Biochemist: The target is Cys-tRNA(Pro)/Cys-tRNA(Cys) deacylase from Actinomycetes.

Target sequence: MTRPDRSRRATPALAAVLAAGVPHEVLTYTVTEVHPGQGYGLAVARALGIDPAQMFKTLMVQGPEGQIGTAVIPVECSLELKSAAVAFGWKRSVLATPEVAERRSGSVVGGISPLGHRRPSPVALDRSAQDLEELGASIIVSAGQRGLSLRLSPADLVRLTDAMVVPLTVPV

Starting minibinder: MDEFTKKLKKEFKKRMRKYGFKNEKILDIGFLYYLYYLEGDVNKEEFLKQFKKFLKNSGLPDDYAKKLAEKFLEIFEEAFKLFS

Computed backbone of the complex, before any changes:
Amino acid sequence: MTRPDRSRRATPALAAVLAAGVPHEVLTYTVTEVHPGQGYGLAVARALGIDPAQMFKTLMVQGPEGQIGTAVIPVECSLELKSAAVAFGWKRSVLATPEVAERRSGSVVGGISPLGHRRPSPVALDRSAQDLEELGASIIVSAGQRGLSLRLSPADLVRLTDAMVVPLTVPV
Amino acid sequence: MDEFTKKLKKEFKKRMRKYGFKNEKILDIGFLYYLYYLEGDVNKEEFLKQFKKFLKNSGLPDDYAKKLAEKFLEIFEEAFKLFS
Repeated sequence: MTRPDRSRRATPALAAVLAAGVPHEVLTYTVTEVHPGQGYGLAVARALGIDPAQMFKTLMVQGPEGQIGTAVIPVECSLELKSAAVAFGWKRSVLATPEVAERRSGSVVGGISPLGHRRPSPVALDRSAQDLEELGASIIVSAGQRGLSLRLSPADLVRLTDAMVVPLTVPV
Repeated sequence: MDEFTKKLKKEFKKRMRKYGFKNEKILDIGFLYYLYYLEGDVNKEEFLKQFKKFLKNSGLPDDYAKKLAEKFLEIFEEAFKLFS
């Protein structure tokens, strides 16, 4: 369903997907409650009725020399900072400060898209996205603001971002 | 910004102003650090460490930065309960 939504063209992530002409769906959601200890991303997946394994969050990371990278992992997982450092070729990595993350992505935490950054950075996508591709399943990422998500194929996400597909999550 | 996050931020800032803290830039940035916590990307201890570091880099003494970071989290959690 494509009702006119003036904000669809306003976000750089949506503009990037439209310009690329890839199949996609724009999802809107409202979260009214978040239980302590369950995270916002799980509440989003519940609100959309989507398997949490298909819903990915985007985190900005920094290397020791001020390098910036973009890590994309399932919402129910935690980023393994050592794995991110390996992927980007850095000695170590940390989560970017919220100010750096907002400046580089154009969005606040929880609304960061891997697409449409004004100053693109290298992208690493968690290996679980390959499992989704093999199943013919879609991936859901933020469209660049909280309350707005994009559904597209994992292969298209990789092509649009030139992502490295690597293990990124803390082992369970 | 989605409606939940807007309402949470508004309630947090209202409570902090009532507490007597008026530095709008620090309020806005403190909320951004809380979003990492809300997303489950950091735990309570890492939130306090990261935000305390920000406050120290902004020129605040170590003991005051620690106490202020703890107060921010306390008031965030109070505001958050309205939406739990």

Structural biologist: All structures and binding outcomes here are computed, not measured.

Biochemist: Should I expect swapping the binder's phenylalanine 80 to tryptophan to boost binding?

Structural biologist: No, expect essentially no change. Either ring, on helix 4, rests against target Val34 and Pro36. Tryptophan adds a hydrogen bond to Val34's backbone without evident benefit, so the starting design remains the incumbent, our best so far.

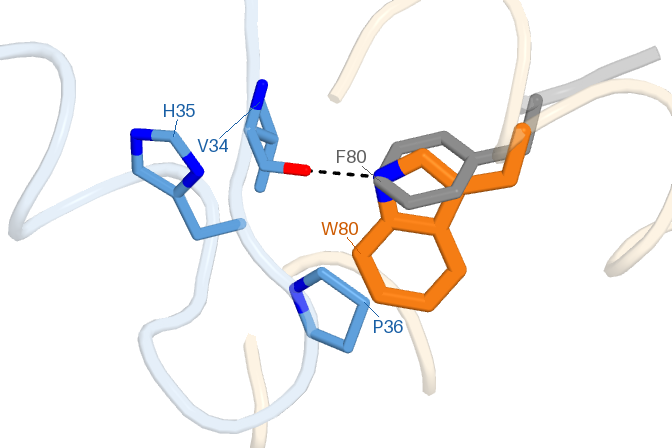
Phenylalanine 80 (gray) to tryptophan (orange), with target Val34, His35 and Pro36 in blue. Here and below, any dashes link polar atoms that lie close in one sampled model; the description keeps to bonds found in a majority of the models.

Biochemist: Is binding better after leucine 32 to threonine, or not?

Structural biologist: Not. It's predicted to be worse. This helix 2 position keeps target Pro98 but trades Val108 for Val109. A polar, beta-branched residue may suit neither the helix nor that greasy patch.

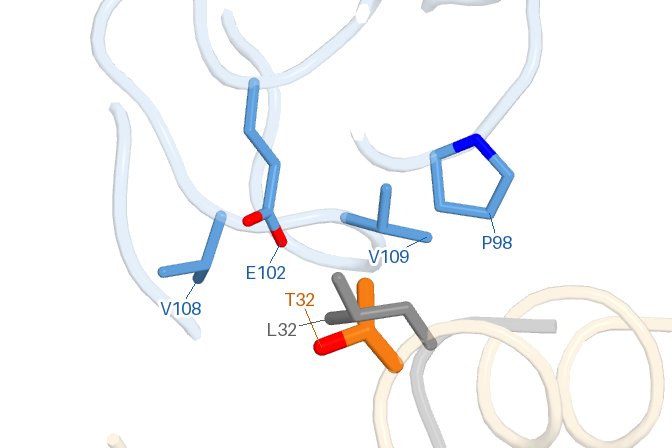
Leucine 32 to threonine, with target Pro98, Val108 and Val109.

Biochemist: With phenylalanine 4 to tyrosine, would the binder hold on more firmly?

Structural biologist: No, about as firmly in the prediction. The helix 1 ring still lies along target Val31, Thr32 and Val34, exchanging Tyr40 for Glu33. The hydroxyl seems tolerated, but we keep phenylalanine.

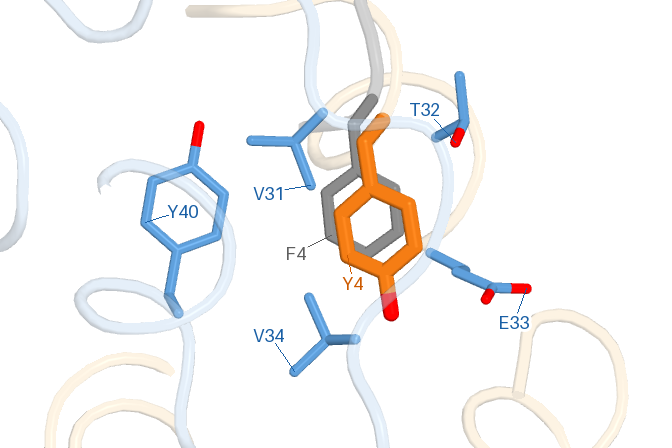
Phenylalanine 4 to tyrosine, with target Val31 through Val34 and Tyr40.

Biochemist: Should glutamate 39 to alanine strengthen binding?

Structural biologist: No, expect a decline. Glutamate forms a salt bridge with target Arg146 and sits against Tyr40 and Gly110; alanine only grazes Tyr40 and Lys57. Binder Leu32, Leu35 and Tyr36 lose contacts too, suggesting that glutamate helps seat helix 2. It stays.

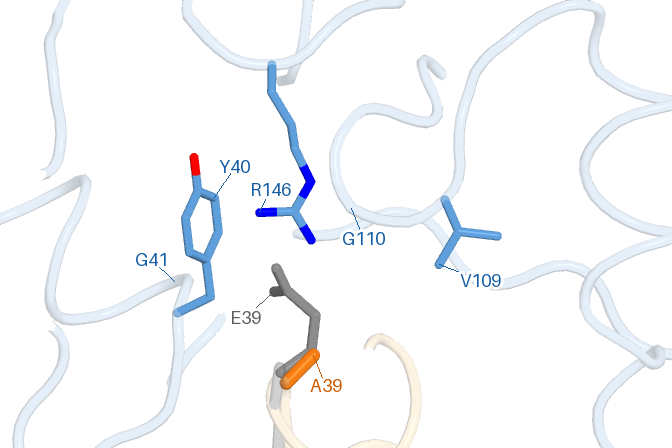
Glutamate 39 to alanine, with target Tyr40, Gly110 and Arg146.

Biochemist: Is binding better after aspartate 41 to arginine?

Structural biologist: No, it's predicted to be far worse. This loop aspartate pairs with target Lys57 and touches Leu59. Arginine cannot be placed reliably, so repulsion between positive charges is a plausible but unconfirmed explanation.

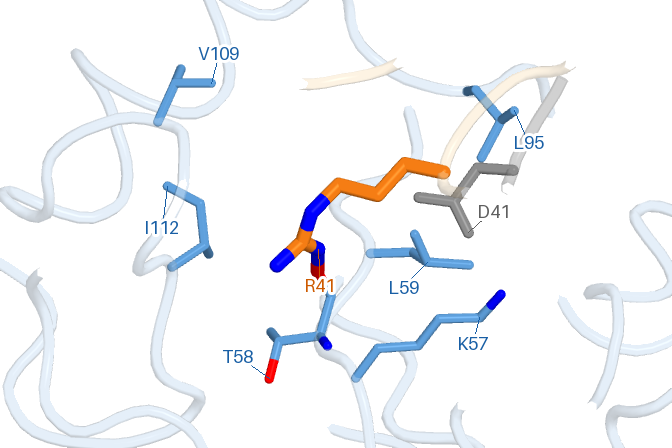
Aspartate 41 to arginine, with target Lys57 and Leu59.

Biochemist: Would tyrosine 36 to glutamine give a firmer hold?

Structural biologist: No, the modelled hold is about the same. Glutamine loses target Leu95 but preserves the hydrogen bond to Ala96's backbone and the packing against Pro98 and Val109, which may matter more than the ring itself. The incumbent stands.

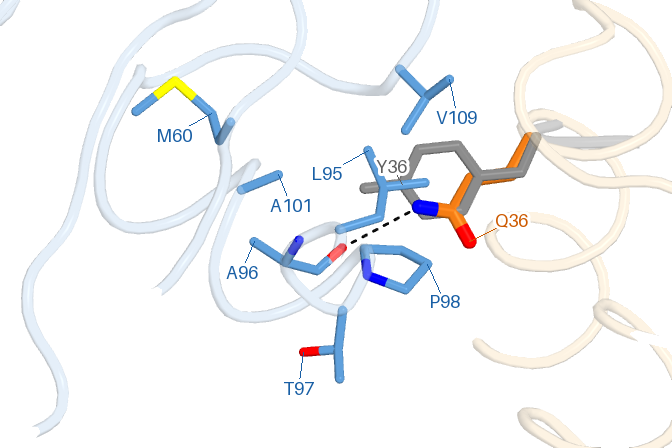
Tyrosine 36 to glutamine, with target Leu95, Ala96, Pro98 and Val109.

Biochemist: Should I expect a boost from leucine 32 to phenylalanine?

Structural biologist: No, expect weaker binding. The ring keeps target Pro98 but meets Glu102 instead of Val108. Its bulk may fit poorly beside that charged residue.

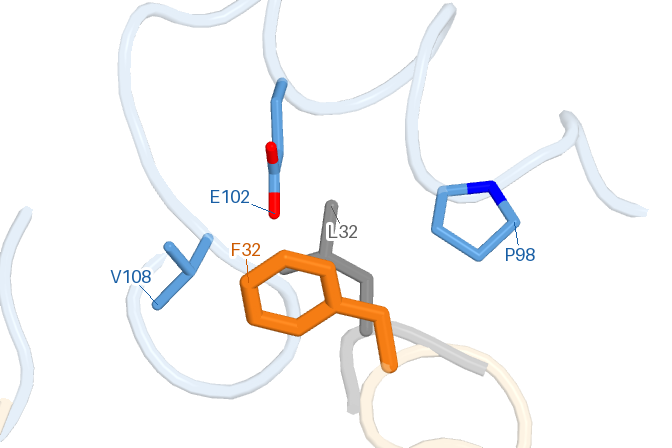
Leucine 32 to phenylalanine, with target Pro98, Glu102 and Val108.

Biochemist: Is binding better after leucine 32 to glycine, or not?

Structural biologist: Better, yes, by prediction, and this becomes the incumbent. Leucine lies against target Pro98 and Val108, whereas glycine merely brushes Pro98 and Val109. Binder Phe4 also loses target Thr32. These contacts don't explain the gain; perhaps removing the side chain lets helix 2 settle more comfortably.

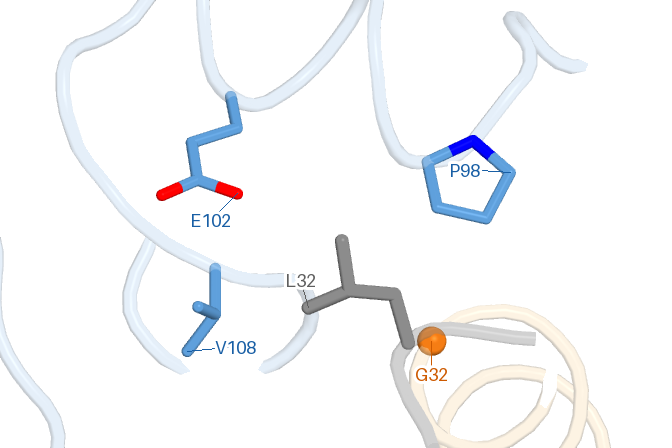
Leucine 32 to glycine, with target Pro98, Glu102 and Val108.

Biochemist: Would that incumbent hold more firmly with glutamate 3 to aspartate?

Structural biologist: No, the computed grip is similar. Glutamate, in the binder's opening loop, has no stable partner, and the shorter aspartate only skims target Thr30. This step leaves the incumbent unchanged.

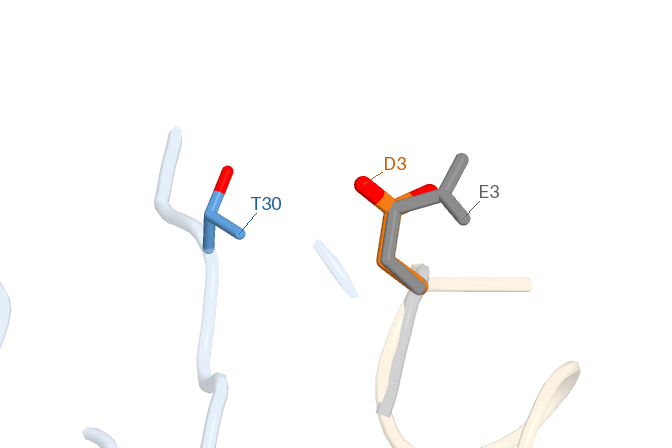
Glutamate 3 to aspartate, with target Thr30.

Biochemist: Should I expect threonine 5 to leucine, together with lysine 6 to glutamate, to boost binding?

Structural biologist: Yes, a boost is predicted, and both swaps carry forward. Leucine gives up threonine's hydrogen bond to target Arg146 but nestles against both Arg146 and Tyr40, whose ring plausibly suits a hydrophobic neighbour. Position 6 makes no lasting contact either way, though this step cannot separate the swaps' effects.

Elsewhere, binder Asp2 bonds to target Val31's backbone, binder Phe4 regains target Thr32, and binder Lys25 pairs with target Glu99. In exchange, target Arg146 loses its packing with binder Asp2 and its salt bridge with binder Glu39, while Phe4 leaves target Tyr40.

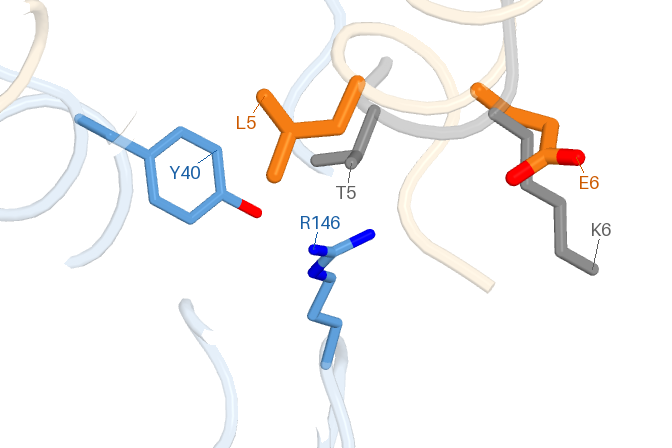
Threonine 5 to leucine and lysine 6 to glutamate, with target Tyr40 and Arg146.

Biochemist: Is binding better after methionine 1 to aspartate plus leucine 5 to tyrosine?

Structural biologist: No, the prediction is much worse. Binder residue 1 shifts its faint contact from target Arg146 to Thr30, while tyrosine keeps leucine's partners. Binder Asp2 loses its bond to target Val31, binder Lys25 its salt bridge, and binder Glu39 its packing against target Lys57. Either swap could be responsible.

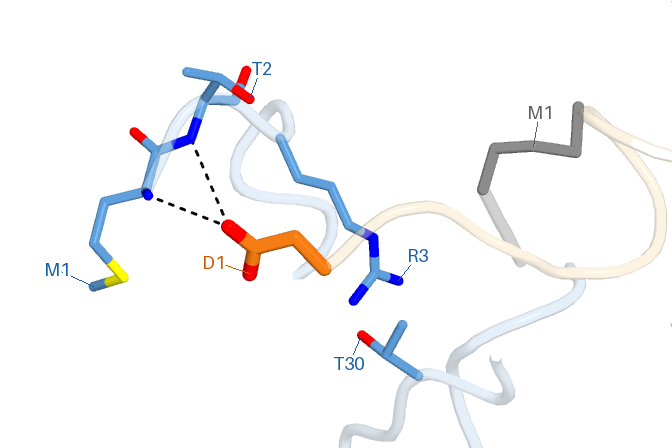
Methionine 1 to aspartate, with the old binder overlaid on the new pose, beside target Met1, Thr2, Arg3 and Thr30.

Biochemist: Would glutamate 3 to aspartate, on the present incumbent, make it hold more firmly?

Structural biologist: Yes, more firmly in the prediction, so we keep it. Glutamate only brushes target Thr30 through Thr32. Aspartate sits against target Val31 and hydrogen-bonds to its backbone and to Tyr40, taking over those bonds from binder Asp2. Since this swap is neutral earlier, its value apparently depends on the changes at positions 5 and 6.

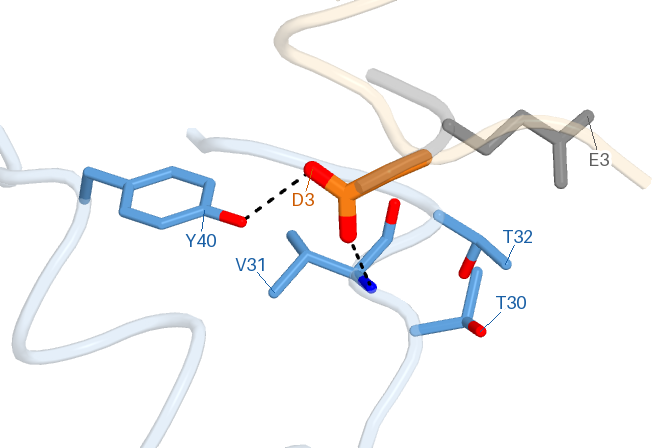
Glutamate 3 to aspartate, with target Thr30, Val31, Thr32 and Tyr40.

Biochemist: Should tyrosine 36 to histidine improve binding?

Structural biologist: No, expect a decline. Histidine retains target Leu95 and Val109 but loses Pro98 and the Ala96 backbone bond. Glutamine preserves both, which may explain the difference. Binder Glu39 also loses a salt bridge to target Lys57, and binder Leu5 leaves target Arg146.

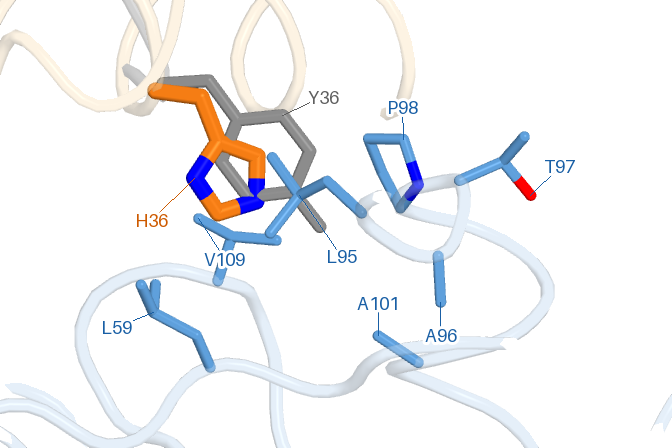
Tyrosine 36 to histidine, with target Leu95, Ala96, Pro98 and Val109.

Biochemist: Is binding better after leucine 5 to phenylalanine with glycine 32 to isoleucine, or not?

Structural biologist: Not. It's modelled as far worse. Phenylalanine keeps target Tyr40 and Arg146, and isoleucine presses against target Pro98, Glu102 and Val109. Binder Tyr33 gains a hydrogen bond to target Glu99, but binder Asp3 loses its bonds to target Val31 and Tyr40. Added bulk at either site may shift the binder.

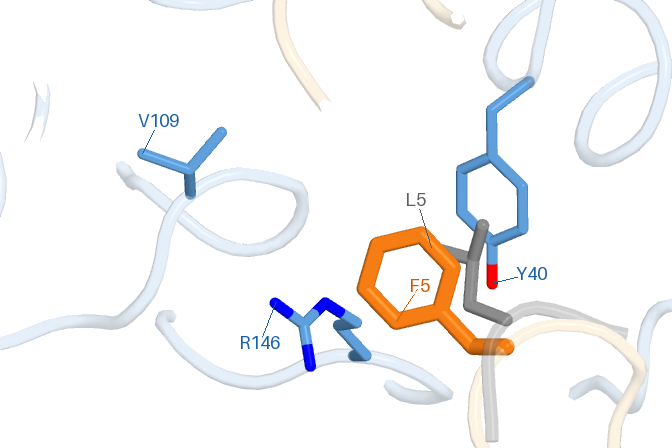
Leucine 5 to phenylalanine, with target Tyr40, Val109 and Arg146.

Biochemist: Would aspartate 3 to phenylalanine with leucine 35 to glutamine tighten the hold?

Structural biologist: No, the predicted hold is far weaker. Phenylalanine rests on target Thr30, and its ring cannot supply aspartate's hydrogen bonds. Glutamine keeps target Val109 and bonds to Arg146. Binder Asp2 regains target Tyr40 and Arg146, but binder Glu39 loses target Lys57 and its bond to Tyr40's backbone. Neither swap can be blamed alone.

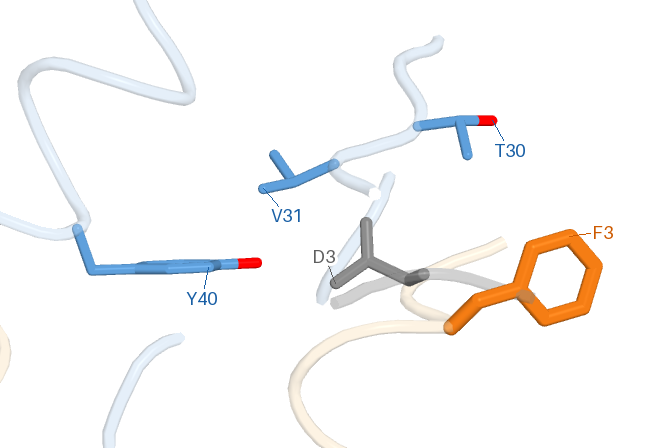
Aspartate 3 to phenylalanine, with target Thr30, Val31 and Tyr40.

Biochemist: Which design comes out best?

Structural biologist: The one combining glutamate 3 to aspartate, threonine 5 to leucine, lysine 6 to glutamate and leucine 32 to glycine. It is predicted to bind far better than the start, with a confidently modelled interface.

Its sequence: MDDFLEKLKKEFKKRMRKYGFKNEKILDIGFGYYLYYLEGDVNKEEFLKQFKKFLKNSGLPDDYAKKLAEKFLEIFEEAFKLFS

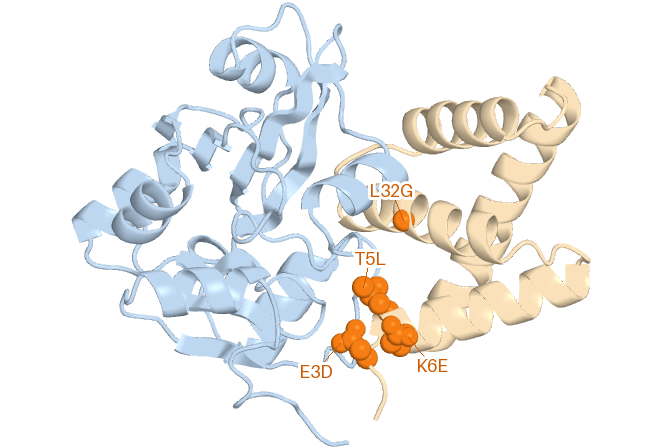
The final complex, with the target pale blue, the binder pale orange and changed side chains as orange spheres.

Biochemist: So what does this target want from a binder?

Structural biologist: The predictions favor acidic residues at binder positions 39 and 41, facing target Lys57. Alongside binder Leu5 and Glu6, they also favor a short acid at 3, bonding to target Val31 and Tyr40.

For nonpolar packing, binder aromatics at 4 and 80 cover the target loop from Val31 to Pro36, with some latitude in ring type. Binder Leu5 meets target Tyr40 and Arg146, while binder Tyr33 and Leu35 meet target Pro98 and Val109, respectively. Position 36 does best with a side chain that bonds to target Ala96's backbone, as tyrosine and glutamine do, and glycine leads the residues tried at 32.

The predictions argue against arginine at 41, alanine at 39, histidine at 36, and threonine or phenylalanine at 32. Aromatics at 3 and 5 are also suspect, though they appear only in paired swaps.